Substitutions in a minibinder against a C3H1-type domain-containing protein

The target is a C3H1-type domain-containing protein from leotiomyceta, possibly a single domain of it.

Target sequence: MSYNKRSGVCFQYIKSGTCRFGSSCKFTHDESTKDGSSKARSFPSEFLIISSLAAWESLLSLWYHIDDFFAEYPDFDHNSSAPIWEEFNRLCDDFEWDSDDYEMREARRRFKSAMVQQFNDLYGIDEEDLNSWQNLCHVLNIEPVPEGLKECRERVRQTHVNLVDLVETPRTRAPVKVFPNLKKLQDYTIKNEKFFPKEDAYAGGLLRFLLREIIHSYEG

Starting binder sequence: SQEMRDLIAELFNILYNFVEYGKTPENAKIARRKSEEILRRLGGFFSEEDIERSRELANRAIETGFFVDLLEAMRYILEVVRRVEAQ

A model of the two together, with the target as the first chain:
């Protein structure tokens, strides 16, 4: 359910005509309110105001899809700092699900979808948004963070990283491991069972770019 | 309390608007000043340890200007709120 689409305008969209969330943004992208100015406005008189902590809590819960997934199981004592596949496996054990159980297969499907949506919210869905790419470079410890889109994409393309680690890093505070080549990344992924969904209807353009380049690099 | 909640909502507004819309060195100075005032007032509700960690995370979000650092700060501060309100 849309949580606050009626409550405000997206100032990122007004300022630049783009936004890290694209068409999935929780705020309004209205061309009639678009600001033609290229200069940043004075802080804070020109920006979004959300005056209620309850509204912030609602917005944040939509940005943490993994937490929302586990919240659907109130009897499961989820450790929000633990690796997410380990927590999913613990959930399956607590409910004594086996691999053929309909409930397990549906939970796994929803969990995988939550991972994709979590990636989208952390890193954005618009592959043309420079700020989203710079944020990803920052997380990958690419220094200096490039000033241009092409440079960001090239530096990321040269980086071999596990996508589950990227989703986990804000929760676990674990450093993101970078691998020297695709084979090492694949070995790590298999050994630690850190599989990320390769195909999902909710995958944004930025995630789809990464999924394509990981597969391409292996074959090349 | 409602005073604590109002202070945190204002802090989140400052951090979010800086990170998403207002990234300049001038605005960073304003964001640090405003957030520090709010954090000082939160000292009546948060423990010393919780305030110091909140300050560290808020300042990191202002220093880097990246969304992932903003989310970490907000998530931590909400966790503190949950603990304080559960007492």
């Amino acid at each position: 359910m849309s949580y606050n689409k009626r409550s405000g305008v997206c100032f990122q969209y007004i300022k630049s005509g783009t936004c890290r969330f694209g068409s999935s943004c929780k705020f309004t992208h209205d061309e009639s309110t678009k600001d033609g100015s290229s200069k940043a406005r004075s802080f804070p008189s020109e920006f979004l105001i959300i005056s209620s902590l309850a509204a912030w809590e609602s917005l944040l819960s939509l940005w943490y899809h993994i937490d929302d997934f586990f919240a659907e199981y109130p009897d499961f004592d989820h450790n929000s700092s633990a690796p997410i596949w380990e927590e999913f496996n613990r959930l399956c054990d607590d409910f004594e699900w086996d691999s053929d159980d309909y409930e397990m297969r549906e939970a796994r499907r929803r969990f995988k979808s939550a991972m994709v949506q979590q990636f989208n919210d952390l890193y954005g869905i618009d592959e043309e948004d420079l700020n989203s790419w710079q944020n990803l470079c920052h997380v990958l410890n690419i220094e200096p963070v490039p000033e241009g889109l092409k440079e960001c994409r090239e530096r990321v393309r040269q980086t071999h990283v596990n996508l589950v680690d990227l989703v986990e890093t804000p929760r676990t505070r674990a450093p993101v491991k970078v691998f020297p080549n695709l084979k090492k990344l694949q070995d790590y992924t298999i050994k630690n069972e850190k599989f990320f969904p390769k195909e999902d209807a909710y995958a944004g353009g930025l995630l789809r770019f990464l999924l394509r380049e990981i597969i391409h690099s292996y074959e090349g | 309390s409602q005073e604590m909640r109002d202070l945190i909502a204002e802090l989140f507004n400052i951090l979010y608007n800086f990170v998403e819309y207002g990234k300049t060195p001038e605005n960073a100075k304003i964001a640090r000043r405003k957030s520090e005032e709010i954090l000082r007032r939160l000292g009546g509700f948060f423990s010393e340890e919780d305030i110091e960690r909140s300050r560290e995370l808020a300042n990191r979000a202002i220093e880097t200007g990246f969304f992932v650092d903003l989310l970490e700060a907000m998530r931590y501060i909400l966790e503190v709120v949950r603990r304080v309100e559960a007492q």

All structures and outcomes here are computed rather than measured, so real binding may differ.

True or false: changing the binder's arginine 53 to glutamine weakens predicted binding? Result: False; it barely shifts. Arg53, in helix 3, lies near the target's Arg173, another positive charge. Neutral glutamine only grazes that residue, and removing the like charge brings no clear benefit. The starting design remains the reference, the best design so far, on which each variant is built.

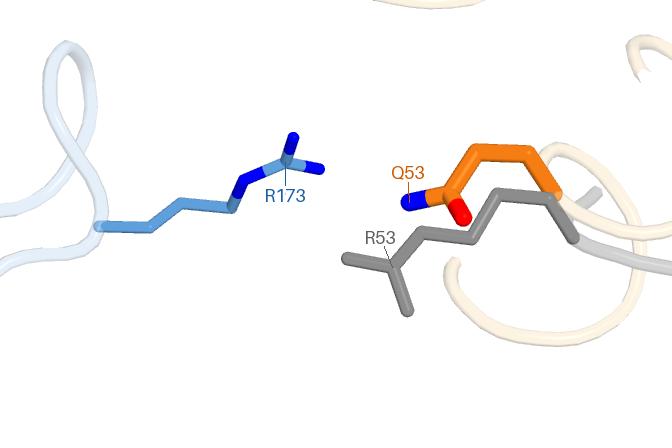
Arginine 53 to glutamine near the target's Arg173, with the old side chain gray, the new one orange and the target blue. Here and below, any dashes link polar atoms that lie close in one sampled model; the description keeps to bonds found in a majority of the models.

Would you expect isoleucine 8 to phenylalanine to help the binder engage the target? Result: No, it should hinder engagement severely. Ile8, in helix 1, rests against the target's Leu53, whereas the variant has no reliable bound arrangement. The aromatic ring may be too bulky here, and isoleucine stays.

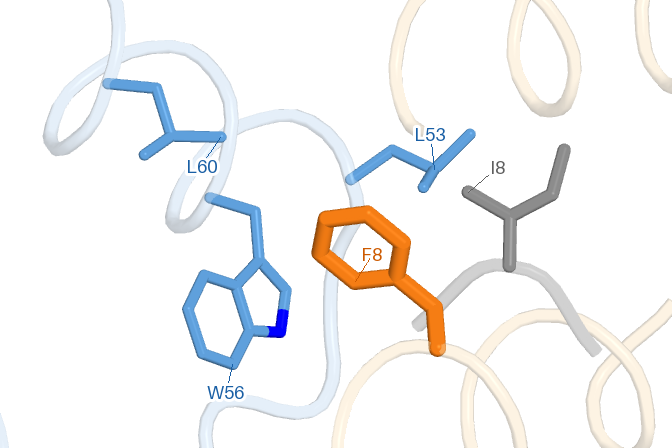
Isoleucine 8 to phenylalanine, with the target's Leu53, Trp56 and Leu60.

Does the arginine 5 to isoleucine variant retain, exceed or fall short of the reference's predicted binding? Result: It falls short and is dropped. Arg5, in helix 1, touches the target's Leu53 and forms a salt bridge with its Glu57. Isoleucine keeps only the Leu53 contact, and the binder's Ala9 leaves the target's Ser52 and Leu53. A branched, nonpolar side chain may sit poorly beside this partly charged surface.

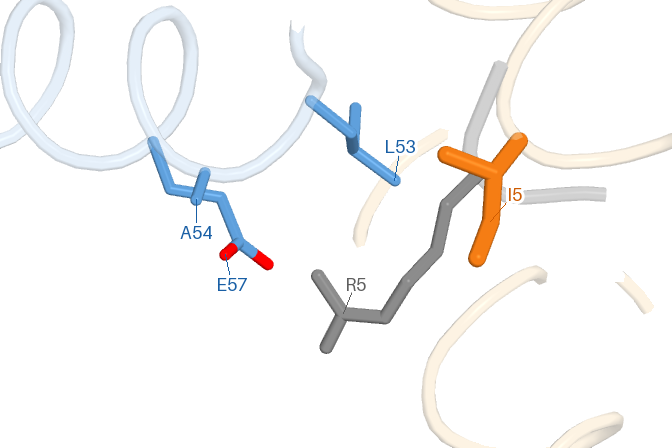
Arginine 5 to isoleucine, with the target's Leu53, Ala54 and Glu57.

True or false: glycine 22 to isoleucine makes this a weaker binder? Result: False; predicted binding hardly moves. This loop glycine has no lasting contact, while isoleucine reaches the target's Phe47. The binder's Phe18 loses the target's Phe43, however, so gains and losses may cancel. Glycine is kept.

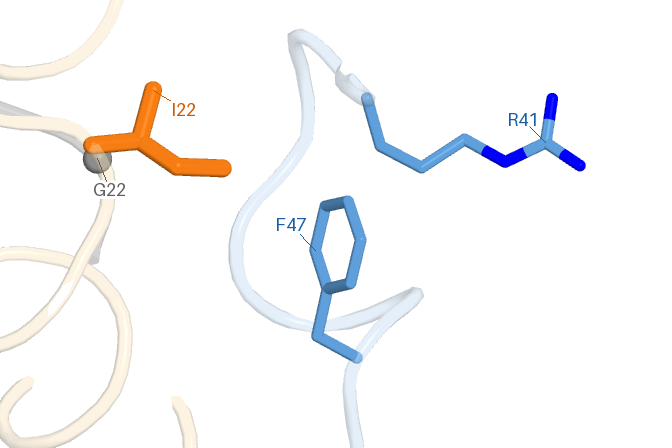
Glycine 22 to isoleucine, with the target's Arg41 and Phe47.

Would you expect tyrosine 21 to tryptophan to aid engagement? Result: No, modelled engagement seems unaffected. Tyr21, in helix 1, touches the target's Phe11 and Gln12 and hydrogen bonds to their backbone. Tryptophan instead lies against Phe11, Lys15, Arg41 and Phe47, with a backbone hydrogen bond to Lys15. Either aromatic appears to fit, and tyrosine remains.

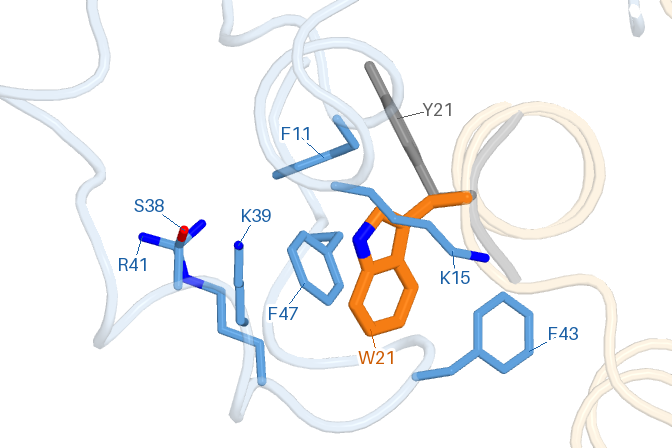
Tyrosine 21 to tryptophan, with target residues including Phe11, Lys15, Arg41 and Phe47.

Does the phenylalanine 66 to lysine variant match, surpass or trail the reference in predicted binding? Result: It trails far behind and is discarded. Phe66, in the loop before helix 4, covers the target's Gln134, Asn135, His138 and Val145. With lysine, no dependable placement emerges, perhaps because a flexible, charged chain cannot replace the ring's broad face.

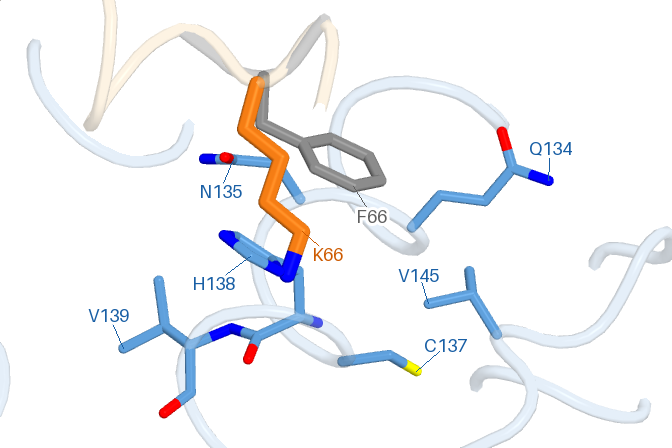
Phenylalanine 66 to lysine, overlaid on the earlier pose, with target residues including Gln134, Asn135, His138 and Val145.

True or false: glutamate 72 to alanine weakens predicted binding? Result: False, it strengthens it, and this variant becomes the reference. Glu72, in helix 4, forms a salt bridge with the target's Arg173, while alanine simply nestles against that arginine. The binder's Asn17 also gains contacts with the target's Pro44 and Leu48. Exposed salt bridges often contribute little, and the smaller side chain may let the binder settle more closely.

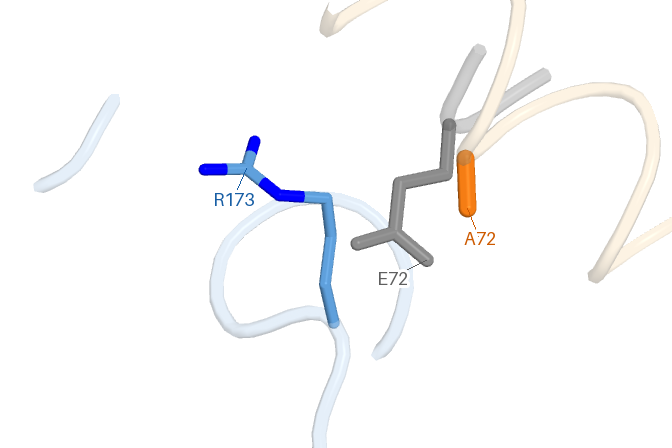
Glutamate 72 to alanine, beside the target's Arg173.

Would you expect tyrosine 16 to phenylalanine to improve engagement? Result: No, predicted engagement stays about level. Both rings reach from helix 1 to the target's Leu48, Trp56 and Trp63, although the binder's Asn17 loses Pro44 on the target. In this arrangement the hydroxyl seems to add little. Tyrosine is retained.

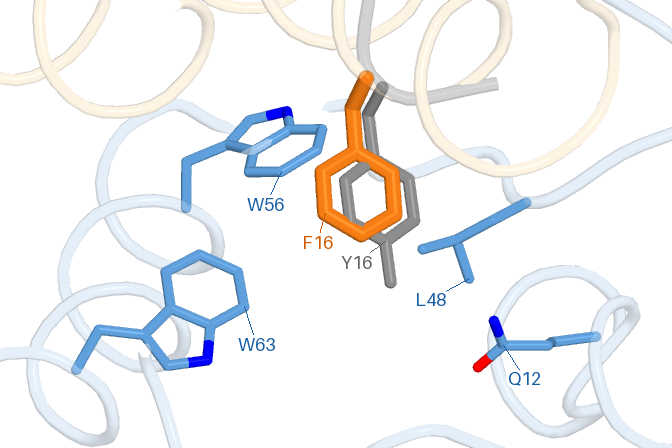
Tyrosine 16 to phenylalanine, with the target's Gln12, Leu48, Trp56 and Trp63.

Does the glutamate 20 to arginine variant retain, exceed or fall short of the reference's predicted binding? Result: It retains it. The binder's Glu20, in helix 1, only brushes the target's Arg20, and the new arginine finds no consistent partner. With little interaction either way, reversing the charge seems to matter little here. The reference stands.

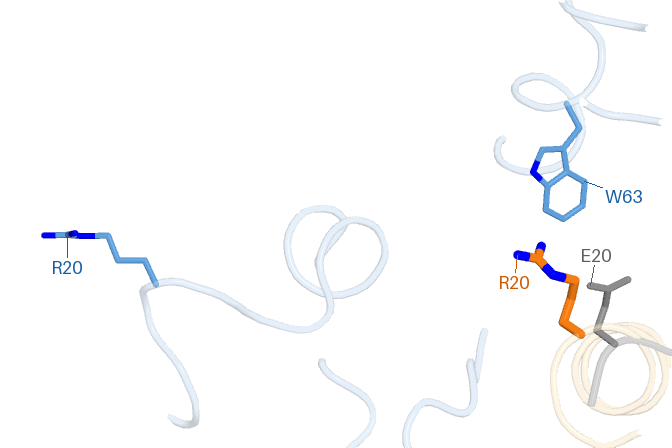
Glutamate 20 to arginine, with the target's Arg20 and Trp63.

True or false: alanine 9 to histidine makes this a weaker binder? Result: True, it is predicted to be much weaker, so alanine stays. Ala9, in helix 1, sits against the target's Ser52 and makes a backbone hydrogen bond with Trp56. Histidine touches Ser51, Ser52 and Leu53 but lacks that bond, and the binder's Asn17 loses the target's Pro44 and Leu48. The larger side chain probably disturbs how the helix lies.

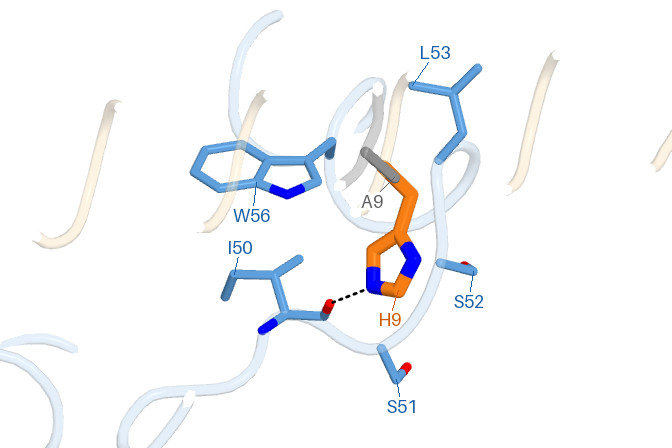
Alanine 9 to histidine, with the target's Ile50, Ser51, Ser52, Leu53 and Trp56.

Would you expect lysine 34 to tryptophan to help engagement? Result: No, the computed outcome is much the same. Lys34, in helix 2, skims the target's Phe43, Pro44 and Ser45, and tryptophan makes no stable contact. A large ring presumably offers little without a surface to rest on. Lysine remains.

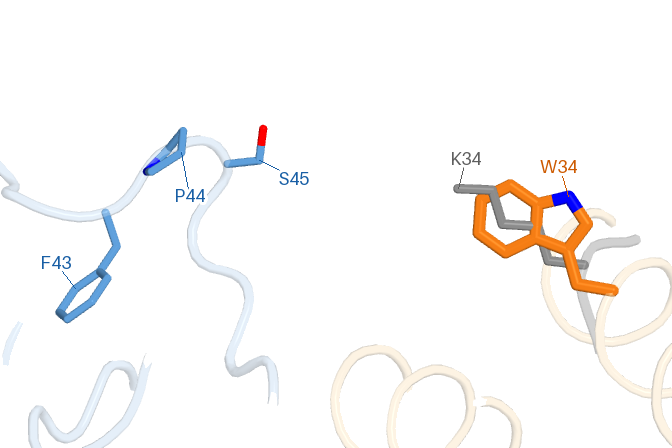
Lysine 34 to tryptophan, with the target's Phe43, Pro44 and Ser45.

Does the phenylalanine 18 to tyrosine variant equal, beat or trail the reference in predicted binding? Result: It roughly equals it and is not adopted. Either ring in helix 1 leans on the target's Phe43, though the binder's Ala31 loses touch with that residue. The added hydroxyl gains no partner on the target.

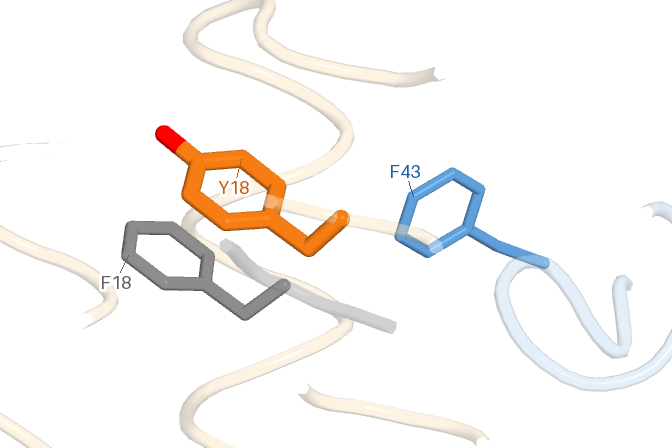
Phenylalanine 18 to tyrosine, beside the target's Phe43.

True or false: valine 68 to threonine weakens predicted binding? Result: False, it becomes stronger, and the substitution joins Ala72 in the reference. Val68, in helix 4, fits against the target's Tyr123, Asn135 and Val139. Threonine keeps these contacts and adds side-chain and backbone hydrogen bonds with Asn135. Its valine-like shape and polar hydroxyl likely suit this mixed surface.

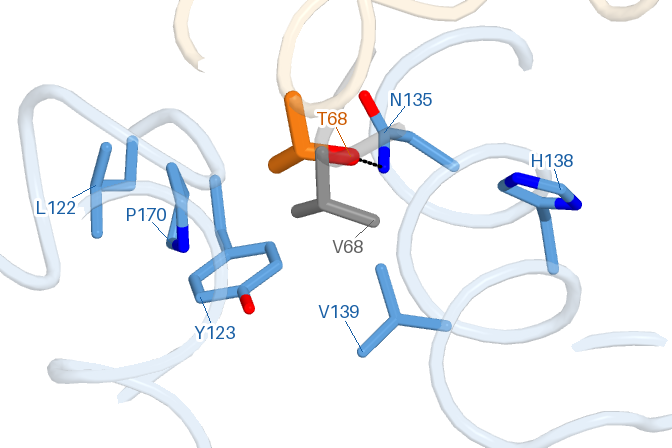
Valine 68 to threonine, with target residues including Tyr123, Asn135 and Val139.

Would you expect arginine 5 to glutamine to aid engagement? Result: No, predicted engagement is essentially unchanged, and arginine stays. Glutamine still touches the target's Leu53 but gives up the salt bridge with Glu57. That bridge therefore looks dispensable, suggesting that isoleucine's earlier setback owes more to its branching or lack of polarity.

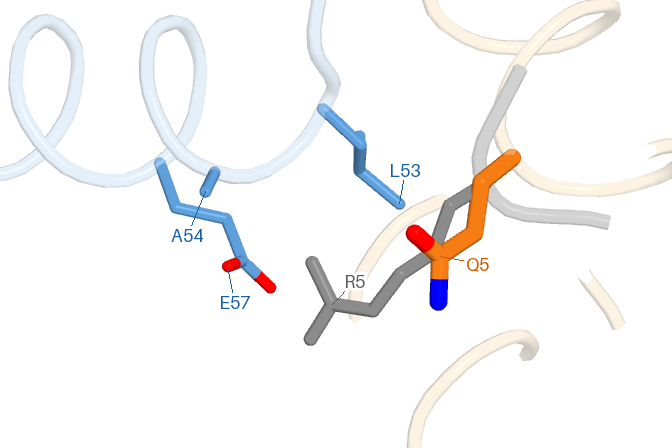
Arginine 5 to glutamine, with the target's Leu53, Ala54 and Glu57.

With Thr68 now present, does the glutamate 20 to arginine variant retain, exceed or fall short of the reference's predicted binding? Result: It exceeds it and becomes the reference. Glutamate now barely reaches the target's Phe11 and Gln12, whereas arginine hydrogen bonds to the backbone of its Lys15. The binder's Phe12 and Lys34 gain the target's Leu60 and Pro44, respectively, although Thr68 loses its backbone bond. Arginine's reach apparently pays only when the binder's position offers it a partner.

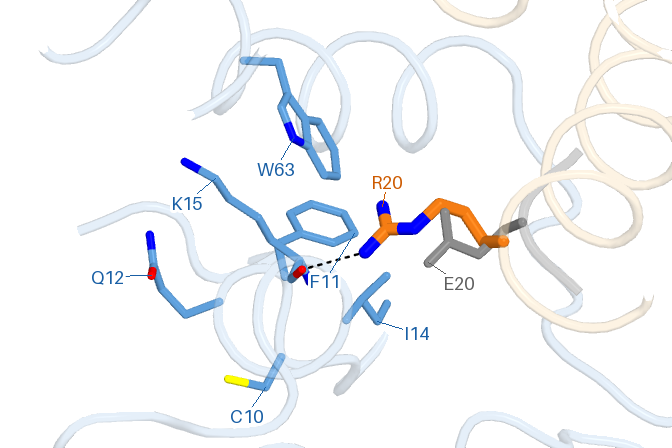
Glutamate 20 to arginine, with target residues including Phe11, Gln12 and Lys15.

True or false: in this reference, tyrosine 16 to phenylalanine weakens predicted binding? Result: True, and by a wide margin, so tyrosine is kept. Tyr16 now touches the target's Ile14 and Leu59 as well as Leu48, Trp56 and Trp63. Phenylalanine misses Ile14 and Leu59, and the binder's Phe12 and Lys34 lose their recent gains. The hydroxyl, earlier expendable, seems to matter once the ring sits more snugly, though no hydrogen bond explains why.

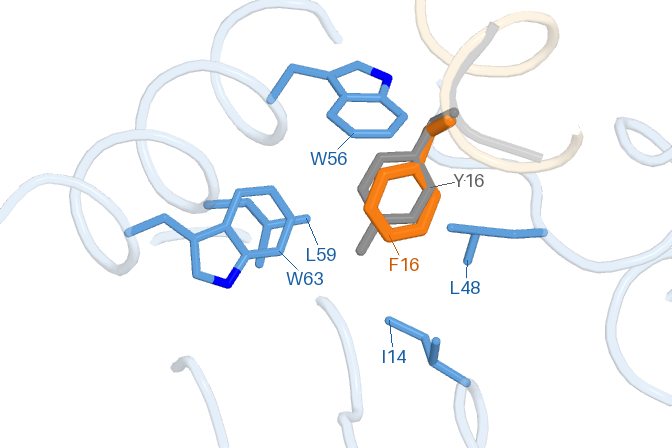
Tyrosine 16 to phenylalanine, with the target's Ile14, Leu48, Trp56, Leu59 and Trp63.

Would you expect leucine 71 to alanine to help engagement? Result: No, it should greatly hinder it, and leucine stays. Leu71, in helix 4, presses against the target's Trp63 and Tyr64, with a backbone hydrogen bond to Tyr64. With alanine the binder shifts position, and this residue merely grazes the target's His65 and Gln117. Leucine's hydrophobic bulk probably anchors the helix.

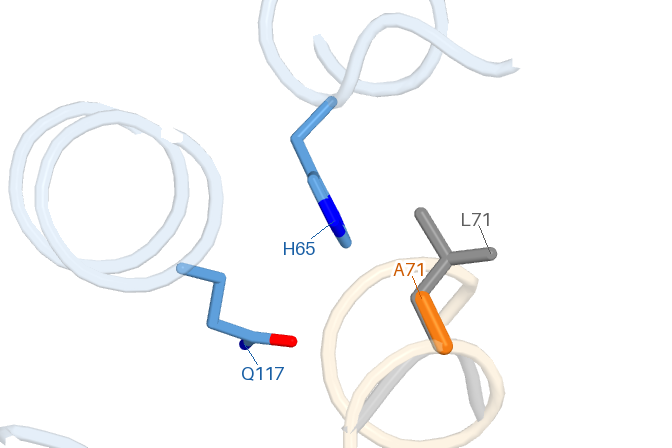
Leucine 71 to alanine, with the old binder overlaid on the new pose, near the target's His65 and Gln117.

Does the valine 81 to alanine variant retain, exceed or fall short of the reference's predicted binding? Result: It retains it and is not carried forward. Val81, in helix 4, touches the target's Leu53, which alanine does not consistently reach. The binder's Arg5 also loses its salt bridge with the target's Glu57. Both contacts appear peripheral.

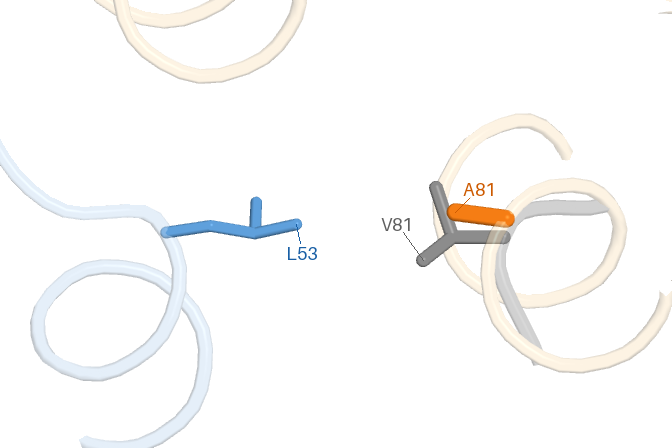
Valine 81 to alanine, beside the target's Leu53.

The best design overall combines glutamate 72 to alanine, valine 68 to threonine and glutamate 20 to arginine. It is predicted to bind far better than the starting design, with a confidently modelled interface.

Final binder sequence: SQEMRDLIAELFNILYNFVRYGKTPENAKIARRKSEEILRRLGGFFSEEDIERSRELANRAIETGFFTDLLAAMRYILEVVRRVEAQ

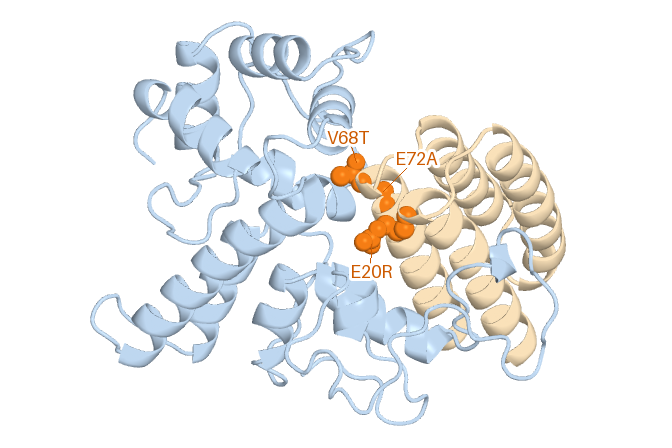
The final complex, with the target pale blue, the binder pale orange and the side chains that differ from the start as orange spheres.

The predictions favor a binder that covers the target's hydrophobic stretch of Leu53, Trp56, Leu60, Trp63 and Tyr64. The binder does this with an aliphatic Ile8, a small Ala9, tyrosine at 16 and a full-sized Leu71, alongside the untested Phe12, Met74 and Leu78. They also favor the ring of Phe66 against the target's His138, and an aromatic at binder position 18 against the target's Phe43.

Around that core, the predictions prefer threonine at 68 to hydrogen bond with the target's Asn135, alanine over glutamate at 72 beside its Arg173, and arginine at 20 when it can reach the backbone of its Lys15. Binder position 5 accepts a long polar side chain, while the substitutions tried at 21, 22, 34, 53 and 81 make little difference. The changes to avoid are bulky rings at 8 or 9, isoleucine at 5, lysine at 66, alanine at 71 and, in the final setting, removing the hydroxyl of Tyr16.